Engineer: The binder covers a patch of helices, strand edge and adjoining loops on a bacterial short-chain dehydrogenase/reductase.

The target sequence is MSINVTGKVIVITGASSGLGDATARHLAAQGARVVLGAWRLERIEAVAEAIRADGGEALALKTDVTRADQVKALVRLAVDSFGRVDVMINNAGLMPHSPLVRPTRQEL

The starting 74-residue minibinder is MTYEEMKKKFERLVEEEIEEAKKKYPGFSEEKADILREIFEAVLDYLKKQNPGGEYNYDLKKIIRAFQIYPFFD

Predicted structure:
Amino acid sequence: MSINVTGKVIVITGASSGLGDATARHLAAQGARVVLGAWRLERIEAVAEAIRADGGEALALKTDVTRADQVKALVRLAVDSFGRVDVMINNAGLMPHSPLVRPTRQEL
Amino acid sequence: MTYEEMKKKFERLVEEEIEEAKKKYPGFSEEKADILREIFEAVLDYLKKQNPGGEYNYDLKKIIRAFQIYPFFD
Repeated sequence: MSINVTGKVIVITGASSGLGDATARHLAAQGARVVLGAWRLERIEAVAEAIRADGGEALALKTDVTRADQVKALVRLAVDSFGRVDVMINNAGLMPHSPLVRPTRQEL
Repeated sequence: MTYEEMKKKFERLVEEEIEEAKKKYPGFSEEKADILREIFEAVLDYLKKQNPGGEYNYDLKKIIRAFQIYPFFD
């Protein structure tokens, strides 16, 4: 078990996929707070509920990852709810049909 | 390759990505590096589960590069 992610806030796009789902659950099990974004809200809400049922912390927000404003809203949720963002994982790019948005501090 | 061979190769490739991130983001801390290591440990566990007990033929460099991680600096 790694204590290096305990209390860290990690934003994950594409979180309804098998890899995104697994990554979110793993990090939350290590004590991270995860903020999940994907187009299919029902699927990422199920992931968040499973994490919370195991005692973890998770939030979900319907997010079109091709829209910079929605990715910014996802990051803003993490900041508003947990006071920080340490890392963002842009998992949607594993299916190369979506262009990646690279947020800067000023754009978030 | 075996799981252990894949694990060793994947971990080496992850360390290479961390070194590139340190060059790109001068404020990149060891704390951020440890977060990345944990993230990629989750990816490795997922890959194992997709082919349990089998032989692993993933393009590991492609997977790591497609899984884009953006550290935030305060």

How do they fit together?

Analyst: The binder's second helix lies across target Leu19, Thr23, His26 and Leu27. Its short strand and the following loop make backbone hydrogen bonds with target Asn90, Met88 and Asp86. The structures and binding effects here may be plausible, but all are computed rather than measured.

Engineer: Each trial builds on the best design so far, which I'll call the reference. Binder Phe67 rests against target Leu19, Ile89 and Asn91. What does asparagine in place of Phe67 do to binding?

Analyst: It weakens predicted binding. Asparagine only grazes those residues and target Asn90. A polar amide is probably a poor partner for the leucine and isoleucine there.

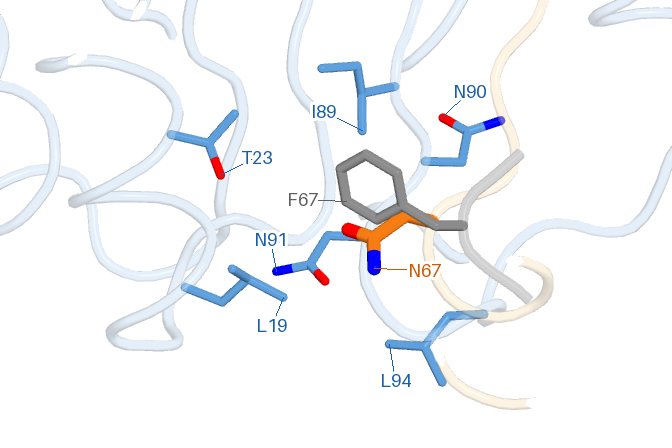
Asparagine in place of Phe67 near target Leu19, Ile89 and Asn91, with the old side chain gray, the new one orange and target residues blue. Dashes in these pictures mark polar contacts in a single prediction; the description keeps to bonds found in a majority of the models.

Engineer: How would threonine in place of Ile63, tyrosine in place of Phe67 and glutamine in place of Phe72 change engagement with the target? Ile63 has no stable contact, while Phe72 touches target Val75, Leu108 and the stretch from Val85 to Met88.

Analyst: They weaken modelled engagement, and the binder cannot be placed reliably. Added polarity at hydrophobic contacts may be responsible, but no single substitution can be blamed.

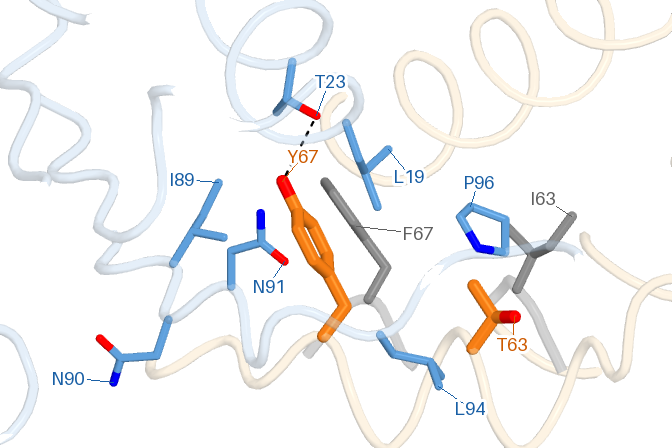
Tyrosine in place of Phe67 and threonine in place of Ile63, with target Leu19, Ile89 and Leu94.

Engineer: Binder Ala66 touches target Leu94. Is binding impaired by serine in place of Ala66?

Analyst: No, it's predicted to be preserved, and a tie leaves the reference in place. The binder shifts, with serine just reaching target Asn90 and Asn91. Either small side chain seems acceptable.

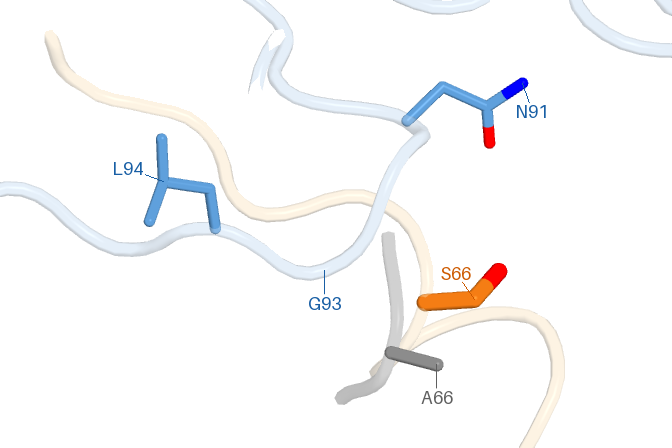
Serine in place of Ala66, with target Asn91, Gly93 and Leu94.

Engineer: The binder's terminal Asp74 hydrogen-bonds through its backbone to target Arg105. What does proline in place of Asp74 do to binding?

Analyst: Nothing notable; predicted binding holds steady. Proline makes no lasting contact, suggesting that this bond is dispensable.

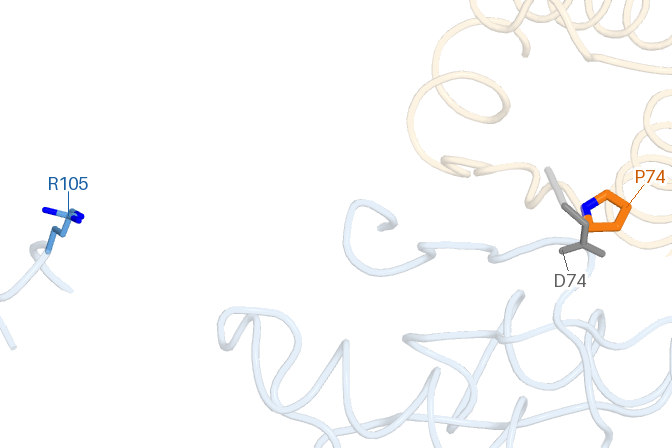
Proline in place of Asp74, with target Arg105.

Engineer: Glu38, on the binder's second helix, hydrogen-bonds to target Ser2 and His26 and lies against Val5, His26 and Leu27. How would tyrosine in place of Glu38 change engagement?

Analyst: It weakens computed engagement. Tyrosine still touches target Val5 and Leu27, but both hydrogen bonds disappear. The ring apparently cannot replace a well-placed carboxylate.

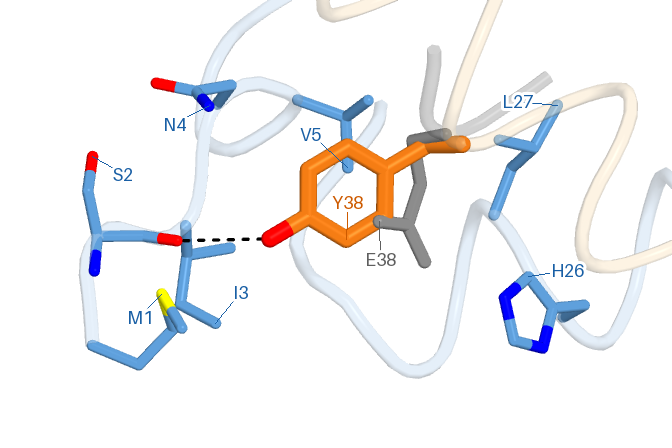
Tyrosine in place of Glu38, with target Ser2, Val5, His26 and Leu27.

Engineer: Is binding impaired by leucine in place of Asp74, the residue whose backbone bonds to target Arg105?

Analyst: Yes, it's predicted to be impaired. The binder moves, and leucine brushes target Val79 and Arg84. Proline loses the same bond harmlessly, so the cost may come from the movement or from an exposed hydrophobic side chain.

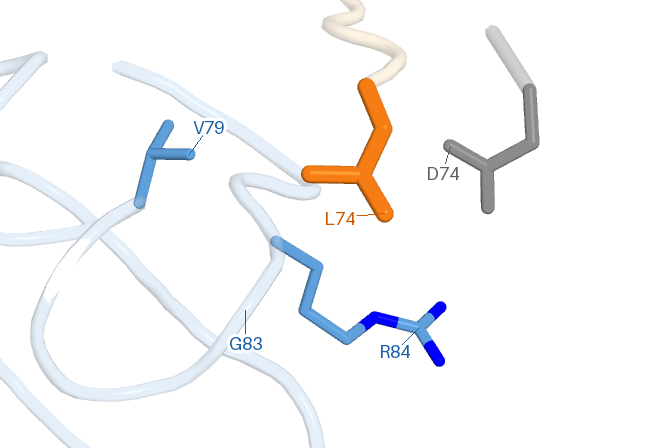
Leucine in place of Asp74 near target Val79 and Arg84, with the old binder laid onto the new pose.

Engineer: Binder Glu31 forms a salt bridge with target Lys8, and Glu38 and Asp74 have their hydrogen bonds. What do tryptophan in place of Glu31, arginine in place of Glu38 and leucine in place of Asp74 do together?

Analyst: They weaken predicted binding and leave the binder's position uncertain. The leucine is unfavorable alone, and disrupting the glutamates' polar contacts could add to that.

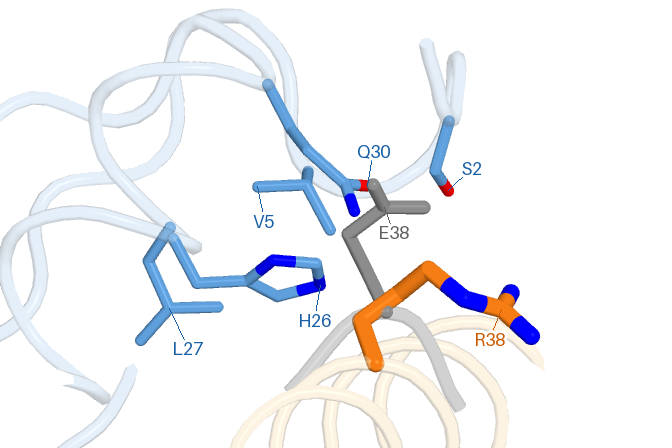
Arginine in place of Glu38, with target Ser2, His26 and Gln30.

Engineer: Asp34, early in the binder's second helix, sits against target Asn4. How would glycine in place of Asp34 change engagement?

Analyst: It strengthens modelled engagement, and this becomes the reference. Contact with target Asn4 fades as the binder shifts. Binder Tyr70 now meets target Met88 and binder Phe72 meets target Arg105, although binder Glu31 approaches the like-charged target Asp86. Removing the side chain may let the binder settle better elsewhere.

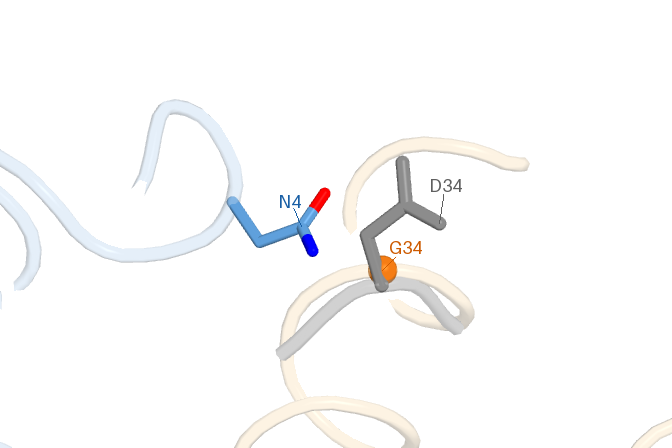
Glycine in place of Asp34, with target Asn4.

Engineer: Binder Glu31 pairs with target Lys8, binder Lys32 makes a salt bridge and a hydrogen bond with target Asp86, and binder Asp45 skims target His26. Is binding impaired by aspartate in place of Glu31, glycine in place of Lys32 and alanine in place of Asp45?

Analyst: Yes, severely, in the prediction. Asp31 keeps the salt bridge, but Gly32 and Ala45 have no stable partners, and a new contact between binder Ile69 and target Ile89 doesn't compensate. Losing the lysine's bonds or loosening the helix with another glycine could explain it, though neither is isolated.

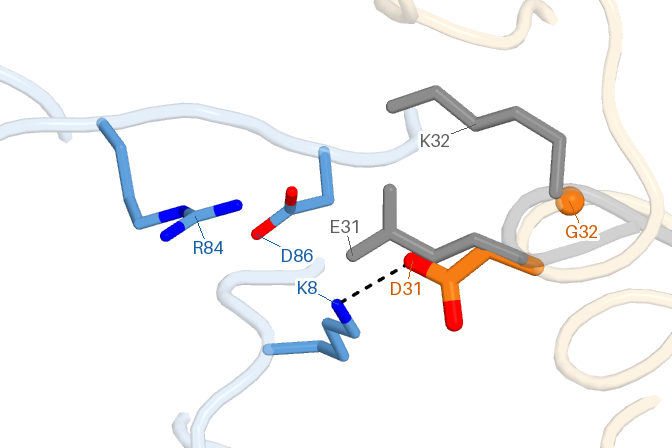
Aspartate in place of Glu31 and glycine in place of Lys32, with target Lys8 and Asp86.

Engineer: Gln68, in the binder's strand, pairs backbones with target Asn90 and hydrogen-bonds to the backbone of target Met95. What does arginine in place of Gln68 do to binding?

Analyst: Expected binding holds steady. The Met95 bond goes, as do the recently gained contacts with target Met88 and Arg105. The backbone pairing survives and may be what matters here.

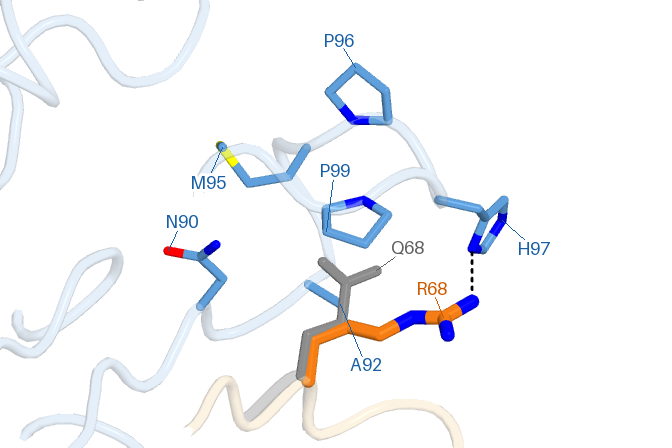
Arginine in place of Gln68, with target Asn90 and Met95.

Engineer: Binder Phe67 now touches target Leu19, Thr23, Ile89 and Asn91. How would valine in place of Phe67 change engagement?

Analyst: It strengthens predicted engagement, so Val67 joins Gly34 in the reference. Valine touches the patch only lightly. The binder shifts, its Glu38 gains a hydrogen bond to target Asn4, and its Phe72 leaves target Arg105. Since asparagine fares worse in the starting design, the benefit may require a side chain that is both smaller and nonpolar.

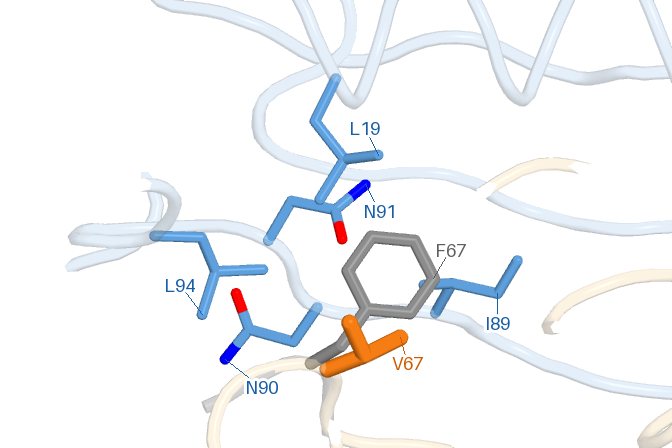
Valine in place of Phe67 near target Leu19, Ile89 and Leu94, with the old binder laid onto the new pose.

Engineer: Ile39, midway along the binder's second helix, nestles against target Leu27 and Ile89. Is binding impaired by valine in place of Ile39?

Analyst: Yes, the computed loss is large. Valine keeps both partners, but the binder moves, and its Glu38 loses the bond to target Asn4 and the packing against His26 while gaining packing against Ser2. Isoleucine's extra carbon may hold the helix at the spacing this surface needs.

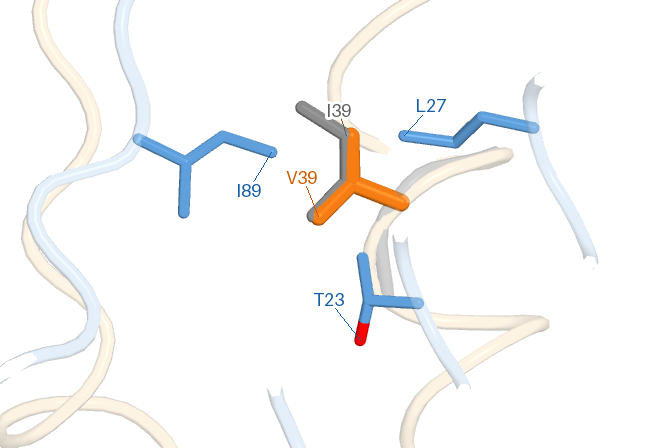
Valine in place of Ile39 near target Leu27 and Ile89, with the old binder laid onto the new pose.

Engineer: In the binder's strand, Ile69 and Pro71 only graze the target around Val87, while Tyr70 pairs backbones with target Met88 and rests on Met88 and Asn90. What do valine in place of Ile69, phenylalanine in place of Tyr70 and phenylalanine in place of Pro71 do to binding?

Analyst: They strengthen predicted binding, and all three enter the reference. Val69 pairs backbones with target Leu100, Phe70 keeps target Met88 and touches Arg102, and Phe71 lies against target Val87 and Val101. In the shifted pose, binder Tyr25 and Phe28 also reach Val101, while some contacts with target Lys8 and Asp86 lapse. The gain plausibly comes from gripping the target loop around Val101, but the credit belongs to the set.

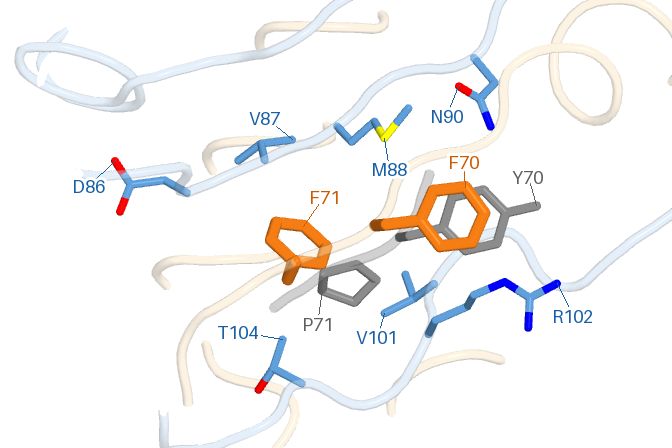
Phenylalanines in place of Tyr70 and Pro71 near target Val87, Met88, Val101 and Arg102, with the old binder laid onto the new pose.

Engineer: Binder Gln68 still pairs with target Asn90 and now hydrogen-bonds to target Ser98. How would arginine in place of Gln68 change engagement in this setting?

Analyst: It leaves modelled engagement about unchanged, so glutamine stays. The Ser98 bond is lost and the backbone pairing persists, again suggesting that the side chain is secondary.

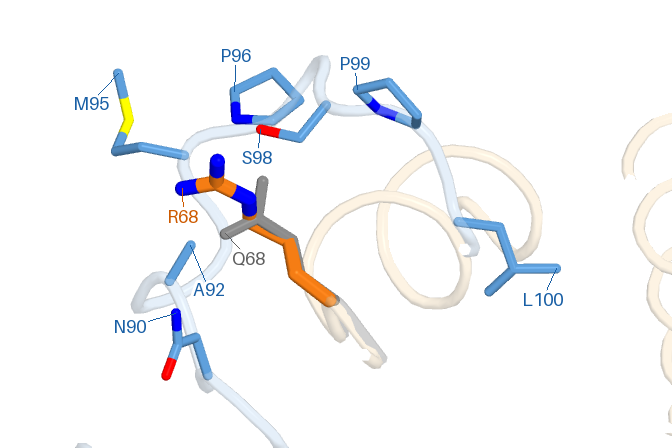
Arginine in place of Gln68, with target Asn90, Ser98 and Leu100.

Engineer: Glu41, on the binder's second helix, just reaches target His26. Is binding impaired by tyrosine in place of Glu41?

Analyst: Yes, according to the prediction. Tyrosine finds no steady partner. Binder Phe73 loses target Asp86 while binder Ile35 regains target Lys8, and these contacts don't clearly explain the result.

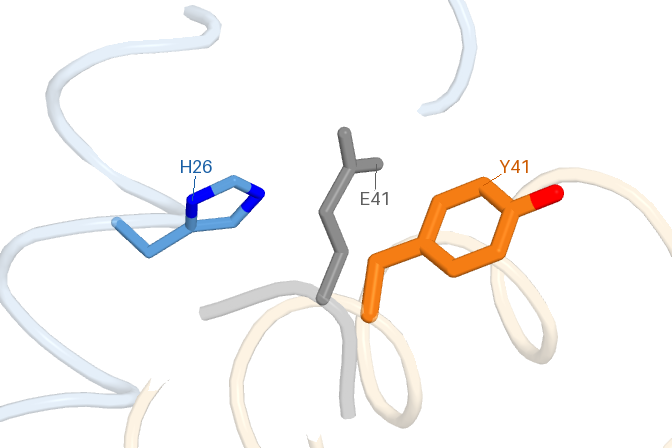
Tyrosine in place of Glu41, with target His26.

Engineer: Binder Phe28 touches target Val101, Phe70 touches target Met88 and Arg102, and Phe72 covers target Val85 through Met88. What do isoleucine in place of Phe28, methionine in place of Phe70 and alanine in place of Phe72 do to binding?

Analyst: They greatly weaken predicted binding. The backbone bonds to target Met88 and Asp86 remain, but packing from these positions dwindles to Ala72 against target Asp86. Backbone pairing seems insufficient without the aromatic cover, though each ring's share is unknown.

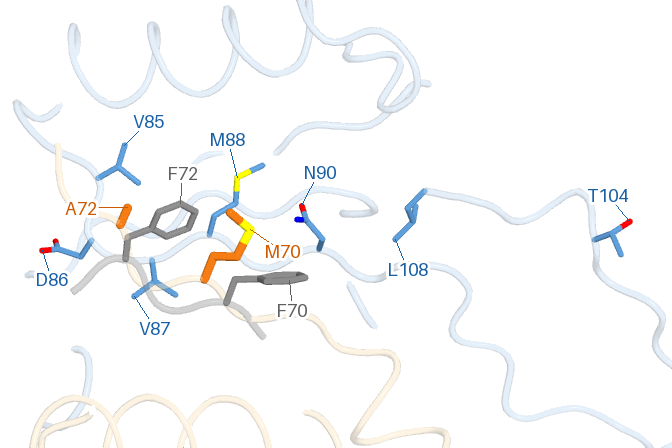
Alanine in place of Phe72 and methionine in place of Phe70, with target Val85, Asp86, Val87 and Met88.

Engineer: Binder Glu38 hydrogen-bonds to target Ser2, Asn4 and His26, Phe40 rests on target Leu100, and Glu41 skims target His26. How would aspartate in place of Glu38, methionine in place of Phe40 and tyrosine in place of Glu41 change engagement?

Analyst: They weaken expected engagement. Asp38 bonds to target Asn4 and the Val5 backbone but loses Ser2 and His26. Met40 and Tyr41 keep their predecessors' contacts, while binder Ile35 leaves target Val5 and Val87. Aspartate may be too short, but the tyrosine is also unfavorable alone.

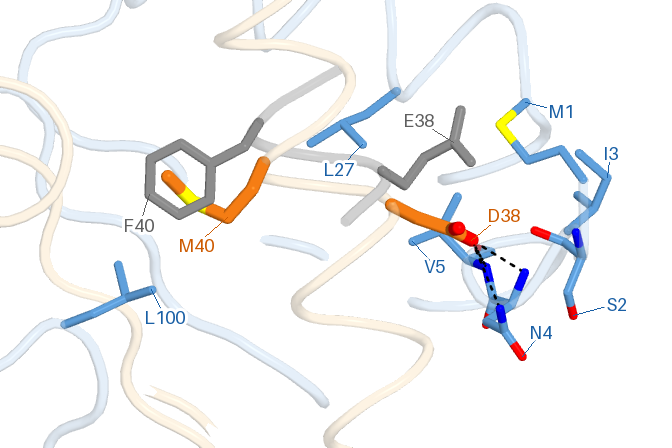
Aspartate in place of Glu38 and methionine in place of Phe40, with target Ser2, Asn4, Val5 and Leu100.

Engineer: Which design comes out best overall?

Analyst: The reference carrying Gly34, Val67, Val69, Phe70 and Phe71. Its predicted binding is far better than the starting design's, and its interface is modelled with confidence.

Its sequence is MTYEEMKKKFERLVEEEIEEAKKKYPGFSEEKAGILREIFEAVLDYLKKQNPGGEYNYDLKKIIRAVQVFFFFD

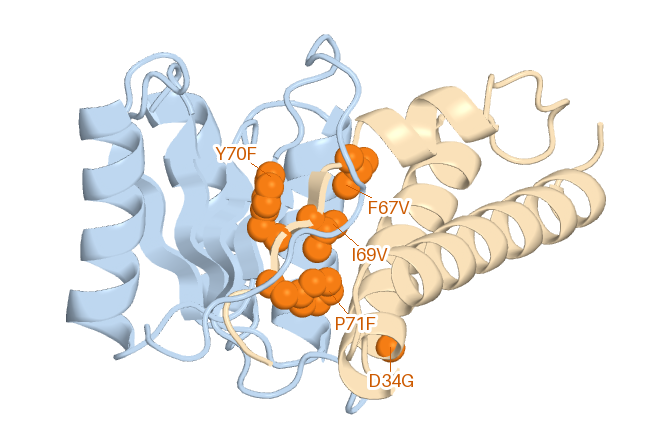
The whole final complex, with the target pale blue, the binder pale orange and side chains that differ from the start as orange spheres.

Engineer: So what does this target want from a binder?

Analyst: On the binder's helix, the predictions favor isoleucine at 39 against target Leu27 and Ile89, and glutamate at 38 reaching target Ser2, Asn4 and His26. They favor glycine at binder position 34 and a compact nonpolar residue at 67.

They also favor a strand paired with the target's backbone and supported by aromatic side chains. As a group, binder phenylalanines 28, 70, 71 and 72 cover target Val85 through Met88 and the loop around Val101. Binder position 66 tolerates serine, and 68 tolerates arginine.

In the binder, the predictions argue against shortening Ile39, tyrosine at 38 or 41, asparagine at 67 and leucine at 74. On the less direct evidence of combined substitutions, they also discourage stripping away the aromatic rings or giving up Lys32.